Let's start with a phenylalanine. It sits on a helix of the target, its aromatic ring offering a greasy surface in a neighbourhood otherwise rich in charged and polar side chains. The target is HscB from Buchnera aphidicola, a co-chaperone that helps assemble iron-sulfur clusters, and the binder is a three-helix miniprotein of 65 residues.

The target's sequence: MNYFKLFNLPEIFDINIEQLNKNFYRLQKKFHPDVYIKDDILIKNQKKKKIFIINEGYRNLKNPLHRINHIFILNKLNYKDKKKYPLDISSLEQQFKLNSELEHLKSKKYFQNEIIFFIKKNKNKIQNLFKKIAFNILKKNWRLSIGLYQELRFFIKLVNQAEEIKKNKDIKNLF
The starting binder's sequence: SSEFLSKILKKAFEKFKERFGDDYDEEELDEQYKKLRRAVKRSSSGSSPSSSSAKSIDSYLKKLQ

In silico complex, binder last:
Amino acid sequence: MNYFKLFNLPEIFDINIEQLNKNFYRLQKKFHPDVYIKDDILIKNQKKKKIFIINEGYRNLKNPLHRINHIFILNKLNYKDKKKYPLDISSLEQQFKLNSELEHLKSKKYFQNEIIFFIKKNKNKIQNLFKKIAFNILKKNWRLSIGLYQELRFFIKLVNQAEEIKKNKDIKNLF
Amino acid sequence: SSEFLSKILKKAFEKFKERFGDDYDEEELDEQYKKLRRAVKRSSSGSSPSSSSAKSIDSYLKKLQ
């Protein structure tokens, strides 16, 4: 199912989210159970299936990671083939350094400002990666888009781990 | 000293694999780690052509100890 077509949107990363929301709510109103309570059972079942597809499509386009995945699927890209898209040594060095920096921050007792800065810095990297992916999807540079997507997944996991460490340190400071 | 640094590097790599290994091919990741370990050893011995990233990792690991 092409969810961009479902919501009458172009197949690009940088879709108009306000338009997505408007089209989602319009479709939800059209197929809401109260609108067809007197329809026969076959028509009710068809409308229930459409509601499920509309909700699934919205979840897939609202989340920017799921939106990228959907674009890759629509272009029949085997983006999950880890052997086709291996990590090079300079990327491993960067990622290993960042994870080691995170472990160092985890072991420190009093570095609340440093973990806040670490999170902010790496969130900025995530934003830049989204921009690069959007550009390369638009240019149909699929190999580079998939490589950038793998890098993006690393930074999202890194930031999620850092947020969890910050949360645990905040709890300890209250006691 | 070299043995101690190797143990720290190995523990750090195992933690990296725990957090991020699912997104990579394990055989390729282990091969790239072996290359990184050799680059760090050359940096610690003062070998000339080492990457700035390898020097940065080595310096960071020494700060942990």

Everything I'll say about structure and binding was computed; none of it was measured.

That phenylalanine is the target's F96. In the starting model, L9, A12 and F16 from the binder's helix 1 rested against it, with I57 from helix 3. Further along helix 1, F20 lay among the target's N99, F154, K157 and L158, while R19 paired with E103 and D23 with R153 and K157. Helix 2 ran past the target's L87, L92 and E93. Each candidate was one or two swaps on the working design, and a swap was carried forward only if the candidate ranked higher.

The first candidate carried A12Q, in the middle of helix 1. It ranked about level with the start, so the working design stayed as it was. A12 had touched only F96; Q12 kept that contact and reached S100 and E103 as well. Meanwhile Q32, on helix 2, lost its hydrogen bonds to the backbone of L87 and I89, which may have offset the gain.

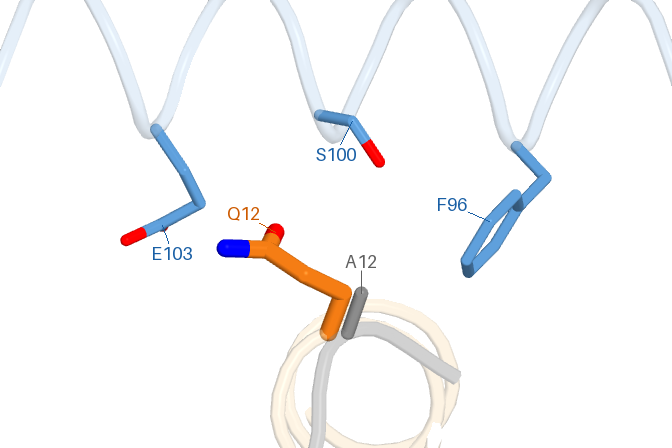
A12Q, with the old side chain in gray, the new one in orange and the target's F96, S100 and E103 in blue. Throughout, dashed lines are the polar contacts of just the one model drawn; the text counts only contacts that most of the models share.

Next came K15M/F16M, neighbours on helix 1. This candidate ranked far lower and was dropped. K15 had lain along E103, and F16 had nestled among L92, Q95, F96, N99 and F154. The prediction settled on no dependable arrangement, so there are no new contacts to read. Losing a positive charge beside E103 and an aromatic ring beside F96 could both have hurt; the pair can't be separated.

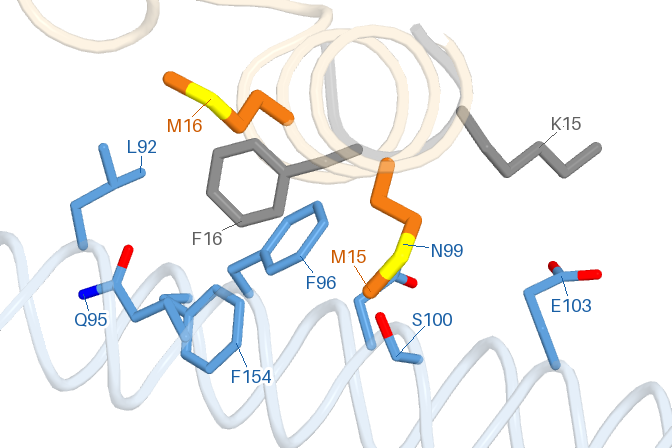
K15M/F16M laid onto the earlier design's pose, near the target's F96, N99, E103 and F154.

Then a single swap on helix 2, L29Y. Computed binding went down sharply, and L29 stayed. The old leucine had only grazed L87 and L92, yet the modelled complex lost its definition. Tyrosine's extra bulk may have been hard to fit in, though such light contacts don't explain so large a drop.

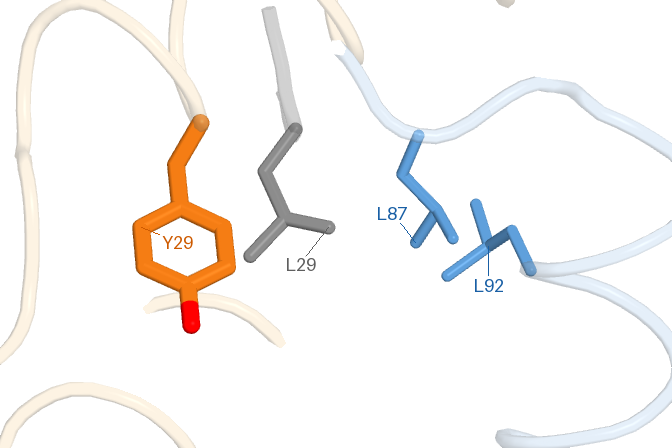
L29Y laid onto the earlier design's pose, near the target's L87 and L92.

The following candidate joined L29Q on helix 2 to L64I near the end of helix 3. It too ranked far lower, leaving the working design unchanged. L64 had rested on the target's H104, and L29 had made only those light touches. With no trustworthy pose, the contacts leave the result unexplained, and neither swap can be singled out.

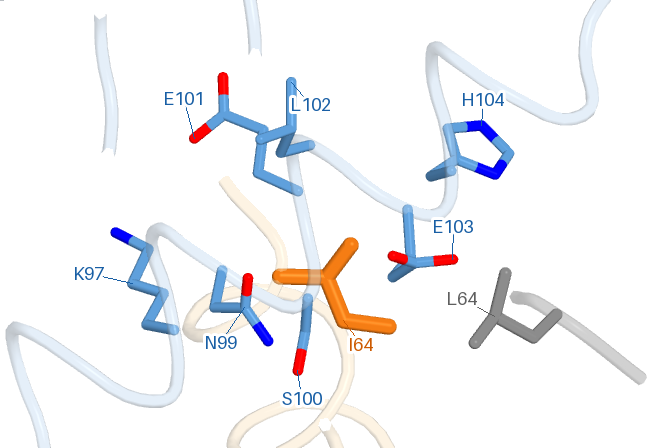
L64I laid onto the earlier design's pose, near the target's S100, E103 and H104.

L9K/L36I came next, one swap on helix 1 and one on helix 2. The modelled interface deteriorated, plainly though less drastically, and both leucines were kept. L9 had covered F96, while L36 had sat against L92 and E93. Lysine puts a charge where a greasy side chain had met an aromatic ring, a likely cost, but L36I may have contributed.

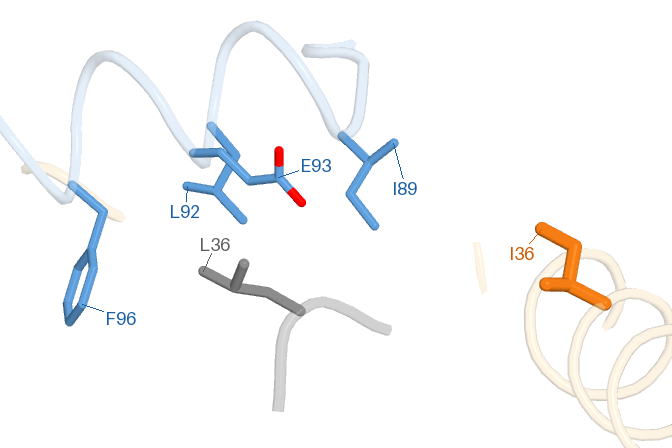
L36I laid onto the earlier design's pose, near the target's I89, L92, E93 and F96.

The next pair was F20M/L36F. Its rank fell a long way, and it was set aside. F20 had been surrounded by N99, F154, K157 and L158; L36 had the same L92 and E93 contacts as before. Methionine is greasy but has no ring, which may matter beside F154. The larger ring at 36 could equally have been the problem.

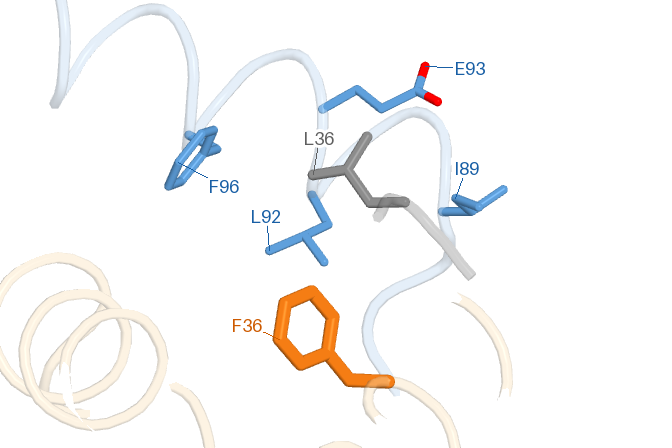
L36F laid onto the earlier design's pose, near the target's I89, L92, E93 and F96.

Now a lone swap on helix 2, Q32L. This candidate ranked far higher and became the working design. Q32's side chain had bonded to the backbone of L87 and I89 and leaned on L87 and D88. L32 gave that up and lay against L92 and E93 instead. On helix 1, F13 also came to rest on F96. The likely reason is that a greasy side chain suits L92 better than a polar one does.

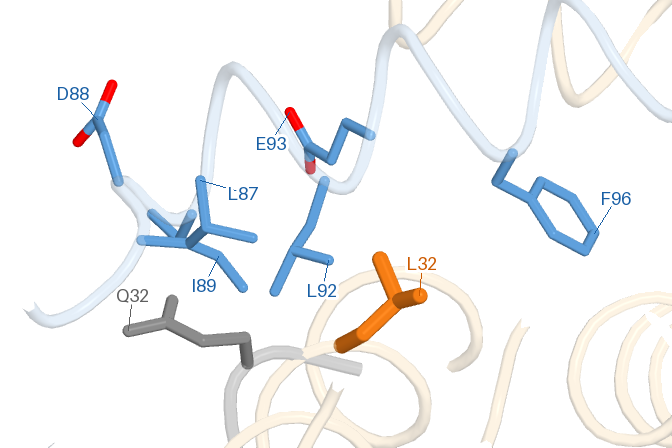
Q32L, near the target's L87, D88, I89, L92, E93 and F96.

On that new background came F16L/I57V, spanning helices 1 and 3. Computed binding dropped steeply, and the swaps weren't kept. F16 had been touching Q95, F96 and N99, and I57 had been against E93. Both replacements are smaller, so lost contact area is a fair guess, but the new pose was too uncertain to show it.

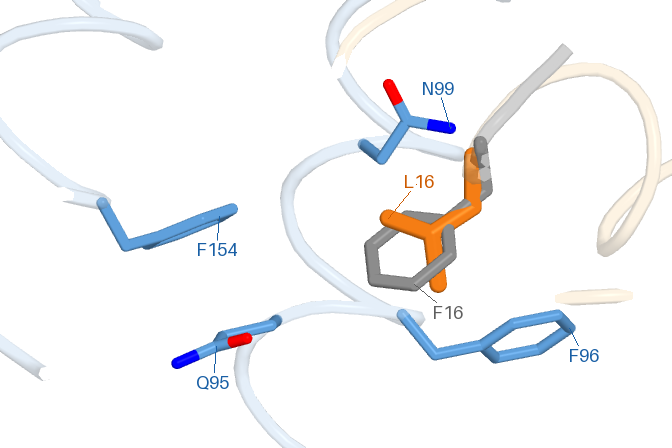
F16L, near the target's Q95, F96, N99 and F154.

A12Q then returned, this time alongside I57T on helix 3. The pair ranked higher, and both swaps were carried forward. Q12 again touched F96, S100 and E103, now with a hydrogen bond to S100. I57 had merely rested on E93, whereas T57 formed a hydrogen bond to it, and a hydroxyl plausibly suits that charged residue better than a purely greasy side chain. A12Q alone had been neutral on the starting design, but that doesn't prove I57T did all the work here.

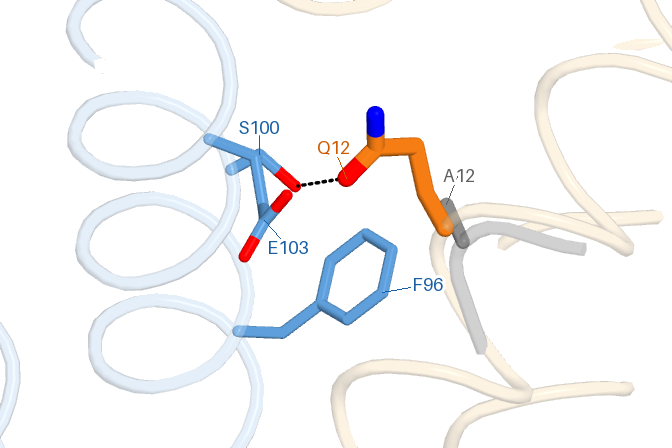
A12Q, near the target's F96, S100 and E103.

The next candidate changed one helix 1 residue, R19K. Its rank barely moved, so R19 remained. R19 had bonded to N99, paired with E103 and lain along Q161, with its charge uncomfortably near K106. K19 preserved the first three interactions and added a hydrogen bond to Q161. Both residues are positively charged, which probably accounts for the similar result.

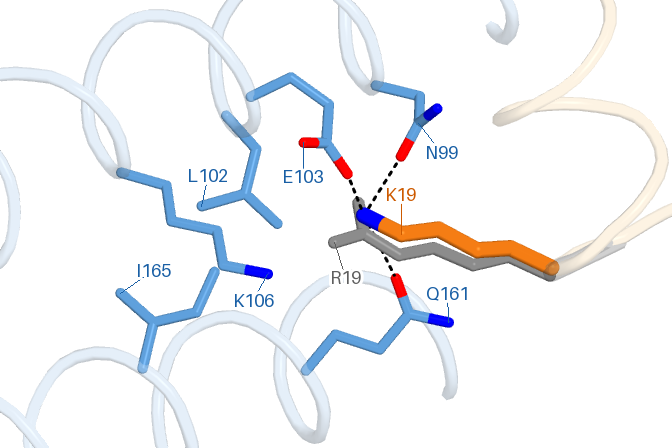
R19K, near the target's N99, E103, K106 and Q161.

K15Y/F20T followed, both on helix 1. The candidate ranked far lower, and the working design held. K15 had been in a salt bridge with E103, and F20 was still enclosed by N99, F154, K157 and L158. Tyrosine lacks lysine's positive charge, and threonine is much smaller than phenylalanine and has no ring. Either loss could have contributed, and no reliable pose emerged to help decide.

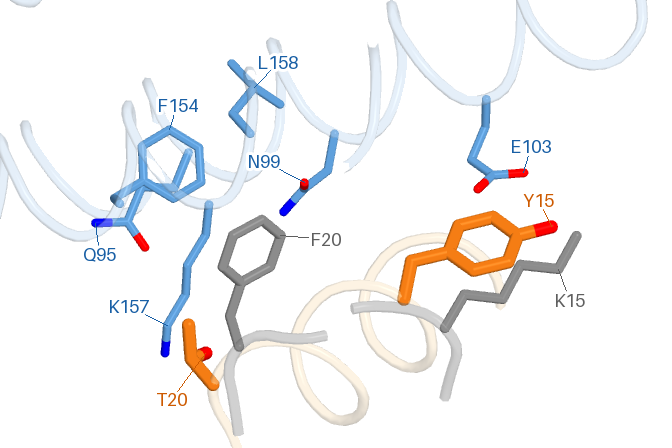
K15Y/F20T, near the target's N99, E103, F154, K157 and L158.

Next, R19L/S53I, on helices 1 and 3. The modelled interface got worse, and neither swap was adopted. R19's bonds to N99 and E103 vanished, leaving L19 only grazing those residues and Q161. S53 had held a hydrogen bond to E93; I53 simply lay against it. Both swaps replaced polar interactions with greasy side chains, which may be the cause, but their shares are unknown.

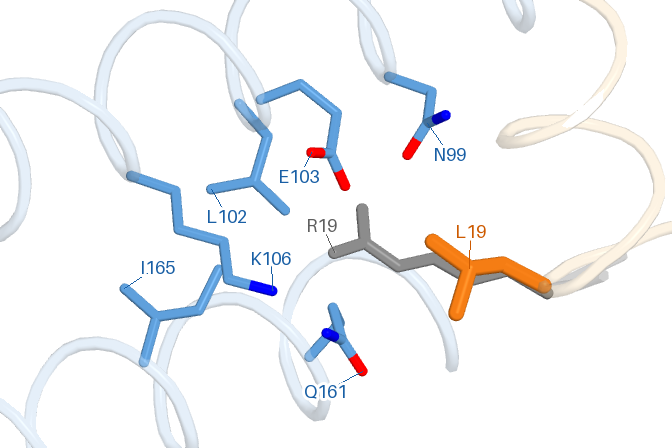
R19L, near the target's N99, E103, K106 and Q161.

Then L9D, alone on helix 1. It ranked far lower and was discarded. L9 had rested on F96, but D9 held no steady contact with the target. The whole binder shifted, with Y60 now against the target's P64 and F130. A negative charge is a poor match for F96's greasy ring, the probable reason this position failed to hold.

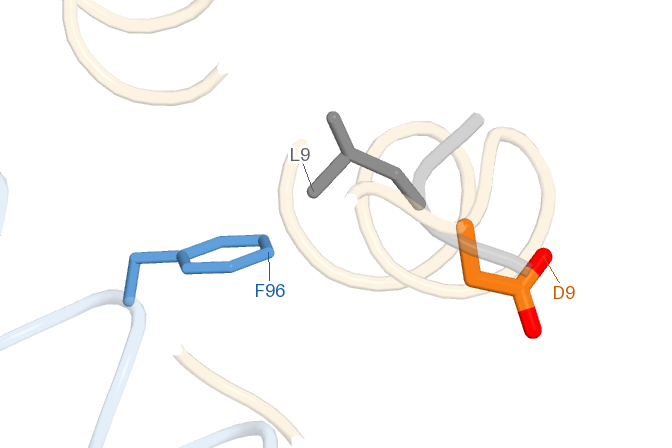
L9D, near the target's F96.

E28Y/K35A came next, both on helix 2. Computed binding was essentially unchanged, and the working design stayed put. E28 had formed a salt bridge with K82 and K35 one with E93; both disappeared. Elsewhere, the backbone of D22 picked up a hydrogen bond to K82, and D25 lay against K83. Those gains may have balanced the losses.

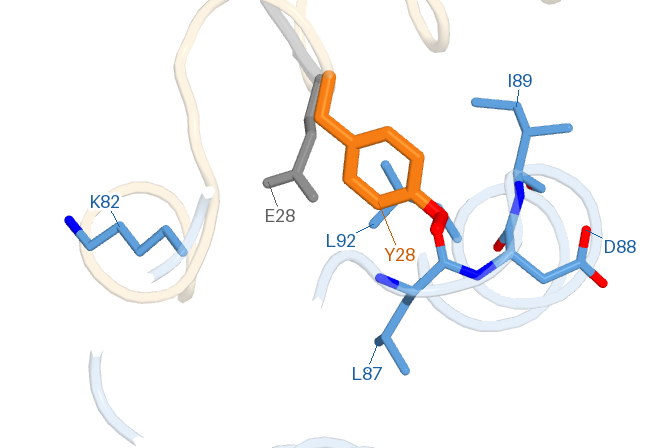
E28Y, near the target's K82, L87, I89 and L92.

Another helix 1 pair followed, F20P/D23N. It ranked far lower, and both original residues remained. F20 had its usual greasy and mixed surroundings, while D23 paired with R153 and K157. Proline tends to disrupt helices, and asparagine lacks aspartate's negative charge, so either could have done damage. The unsettled pose doesn't say which.

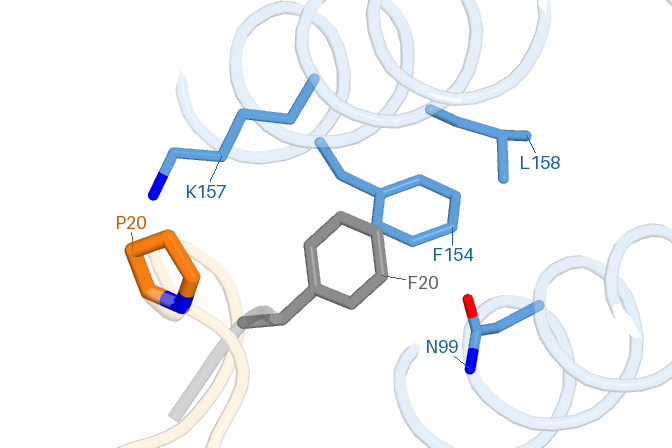
F20P laid onto the earlier design's pose, near the target's N99, F154, K157 and L158.

Back on helix 2, the next candidate combined E28D/E31T. There was no real change in rank, and it went no further. D28 kept the negative charge but lost the salt bridge with K82, perhaps because its side chain is shorter. T31 still rested on I89, as E31 had. Nearby, Y24 and D25 made new contacts with K82, which may have compensated.

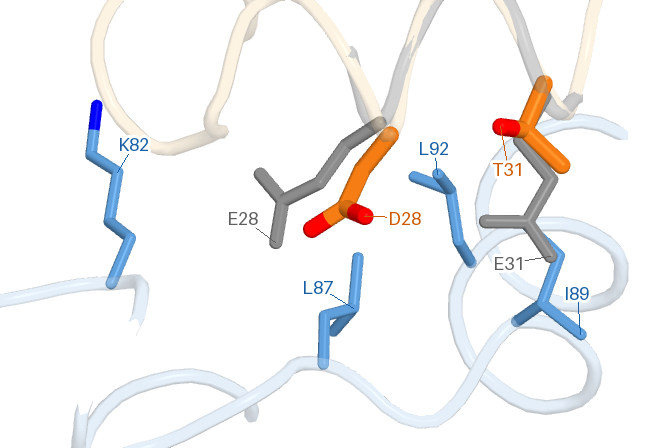
E28D/E31T, near the target's K82, L87, I89 and L92.

E31Q was then tried by itself. It came out about even, so E31 stayed. The old glutamate had lain against I89, and Q31 only brushed it. Removing the charge made little difference, probably because this position had no charged partner on the target.

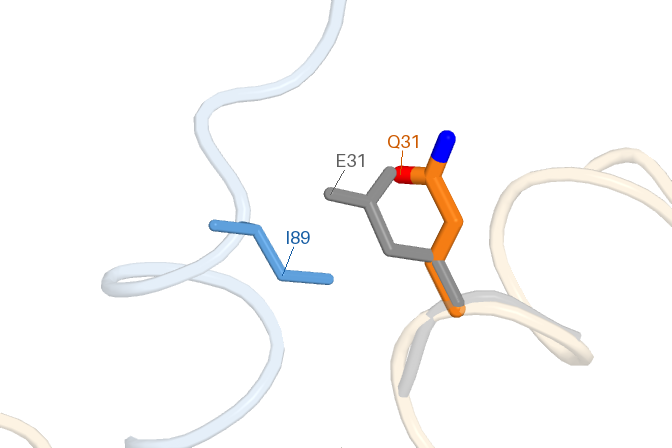
E31Q, near the target's I89.

The next pair was E28A/E31K. This candidate ranked higher and took over as the working design. A28 gave up the salt bridge with K82 and only skimmed I89 and L92; K31 likewise only skimmed I89. In the same model, D25 formed a salt bridge with K83, and L32 reached I89. Those may have helped, but the direct contacts don't explain the improvement, and the two swaps can't be ranked against each other.

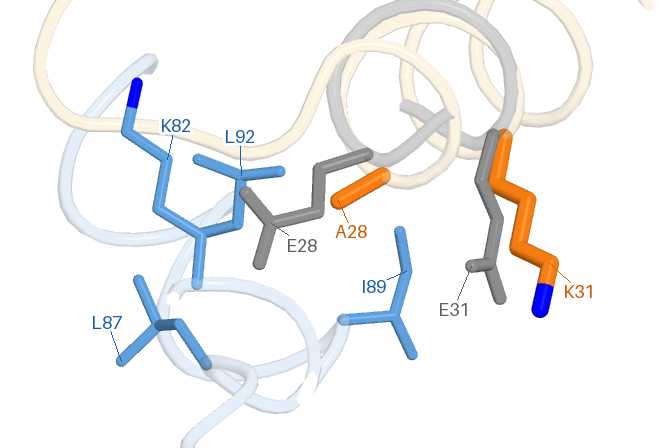
E28A/E31K, near the target's K82, L87, I89 and L92.

Then came F4K/R19L, both on helix 1. It ranked about the same, so neither swap was kept. Position 4 had no steady contact with the target before or after. L19 lost the bonds to N99 and E103 but lay against F154, K157, L158 and Q161. That greasy contact may have made up for the lost charge pairing.

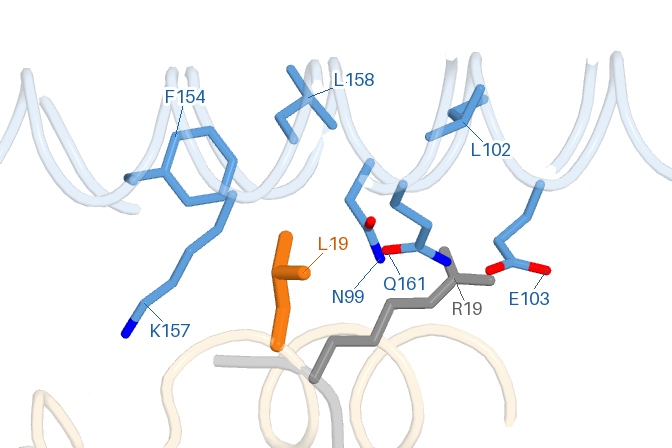
R19L, near the target's N99, E103, F154, K157, L158 and Q161.

So the overall best was the E28A/E31K candidate, which also carried A12Q, Q32L and I57T. It ranked far higher than the start.

The best design's sequence: SSEFLSKILKKQFEKFKERFGDDYDEEALDKLYKKLRRAVKRSSSGSSPSSSSAKSTDSYLKKLQ

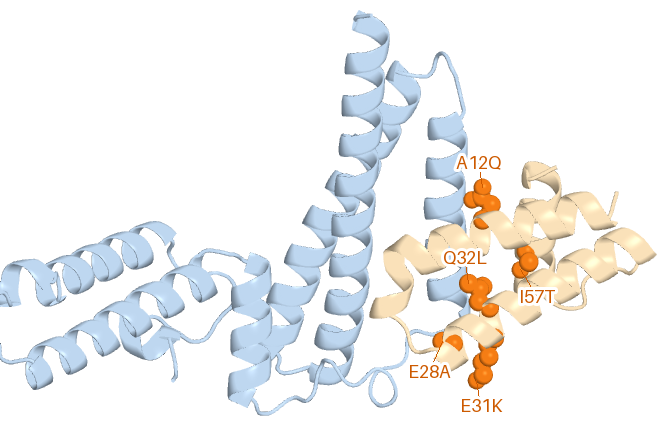
The whole final complex, with the target in pale blue, the binder in pale orange and the side chains that differ from the start as orange spheres.

What do the predictions favor against this target? First, greasy cover for F96 and L92. Position 9 wants a nonpolar side chain: aspartate alone was badly unfavorable, and lysine failed in company. Position 32 favors leucine over glutamine, the clearest single gain. Phenylalanine at 16 and 20 looks worth keeping, since every replacement tried there ranked far lower, though always with a partner swap.

Second, polar partners around that greasy centre. T57 suits E93, and Q12 can reach S100, but their joint gain can't be divided. D23 faces R153 and K157, and D25 faces K83, so negative charge makes sense there, though D23 was tested only beside a proline and D25 not at all. K15 sits well by E103, again without an isolated test. Position 19 is more forgiving: lysine matched arginine, and leucine gave mixed results in pairs.

Helix 2's edge is forgiving too. Position 28 didn't need its salt bridge with K82, and 31 tolerated several side chains. Position 29 is different: keep leucine, because tyrosine alone was very costly. Above all, avoid putting charge against F96, and be wary of shrinking the rings at 16 and 20 or placing a proline within helix 1.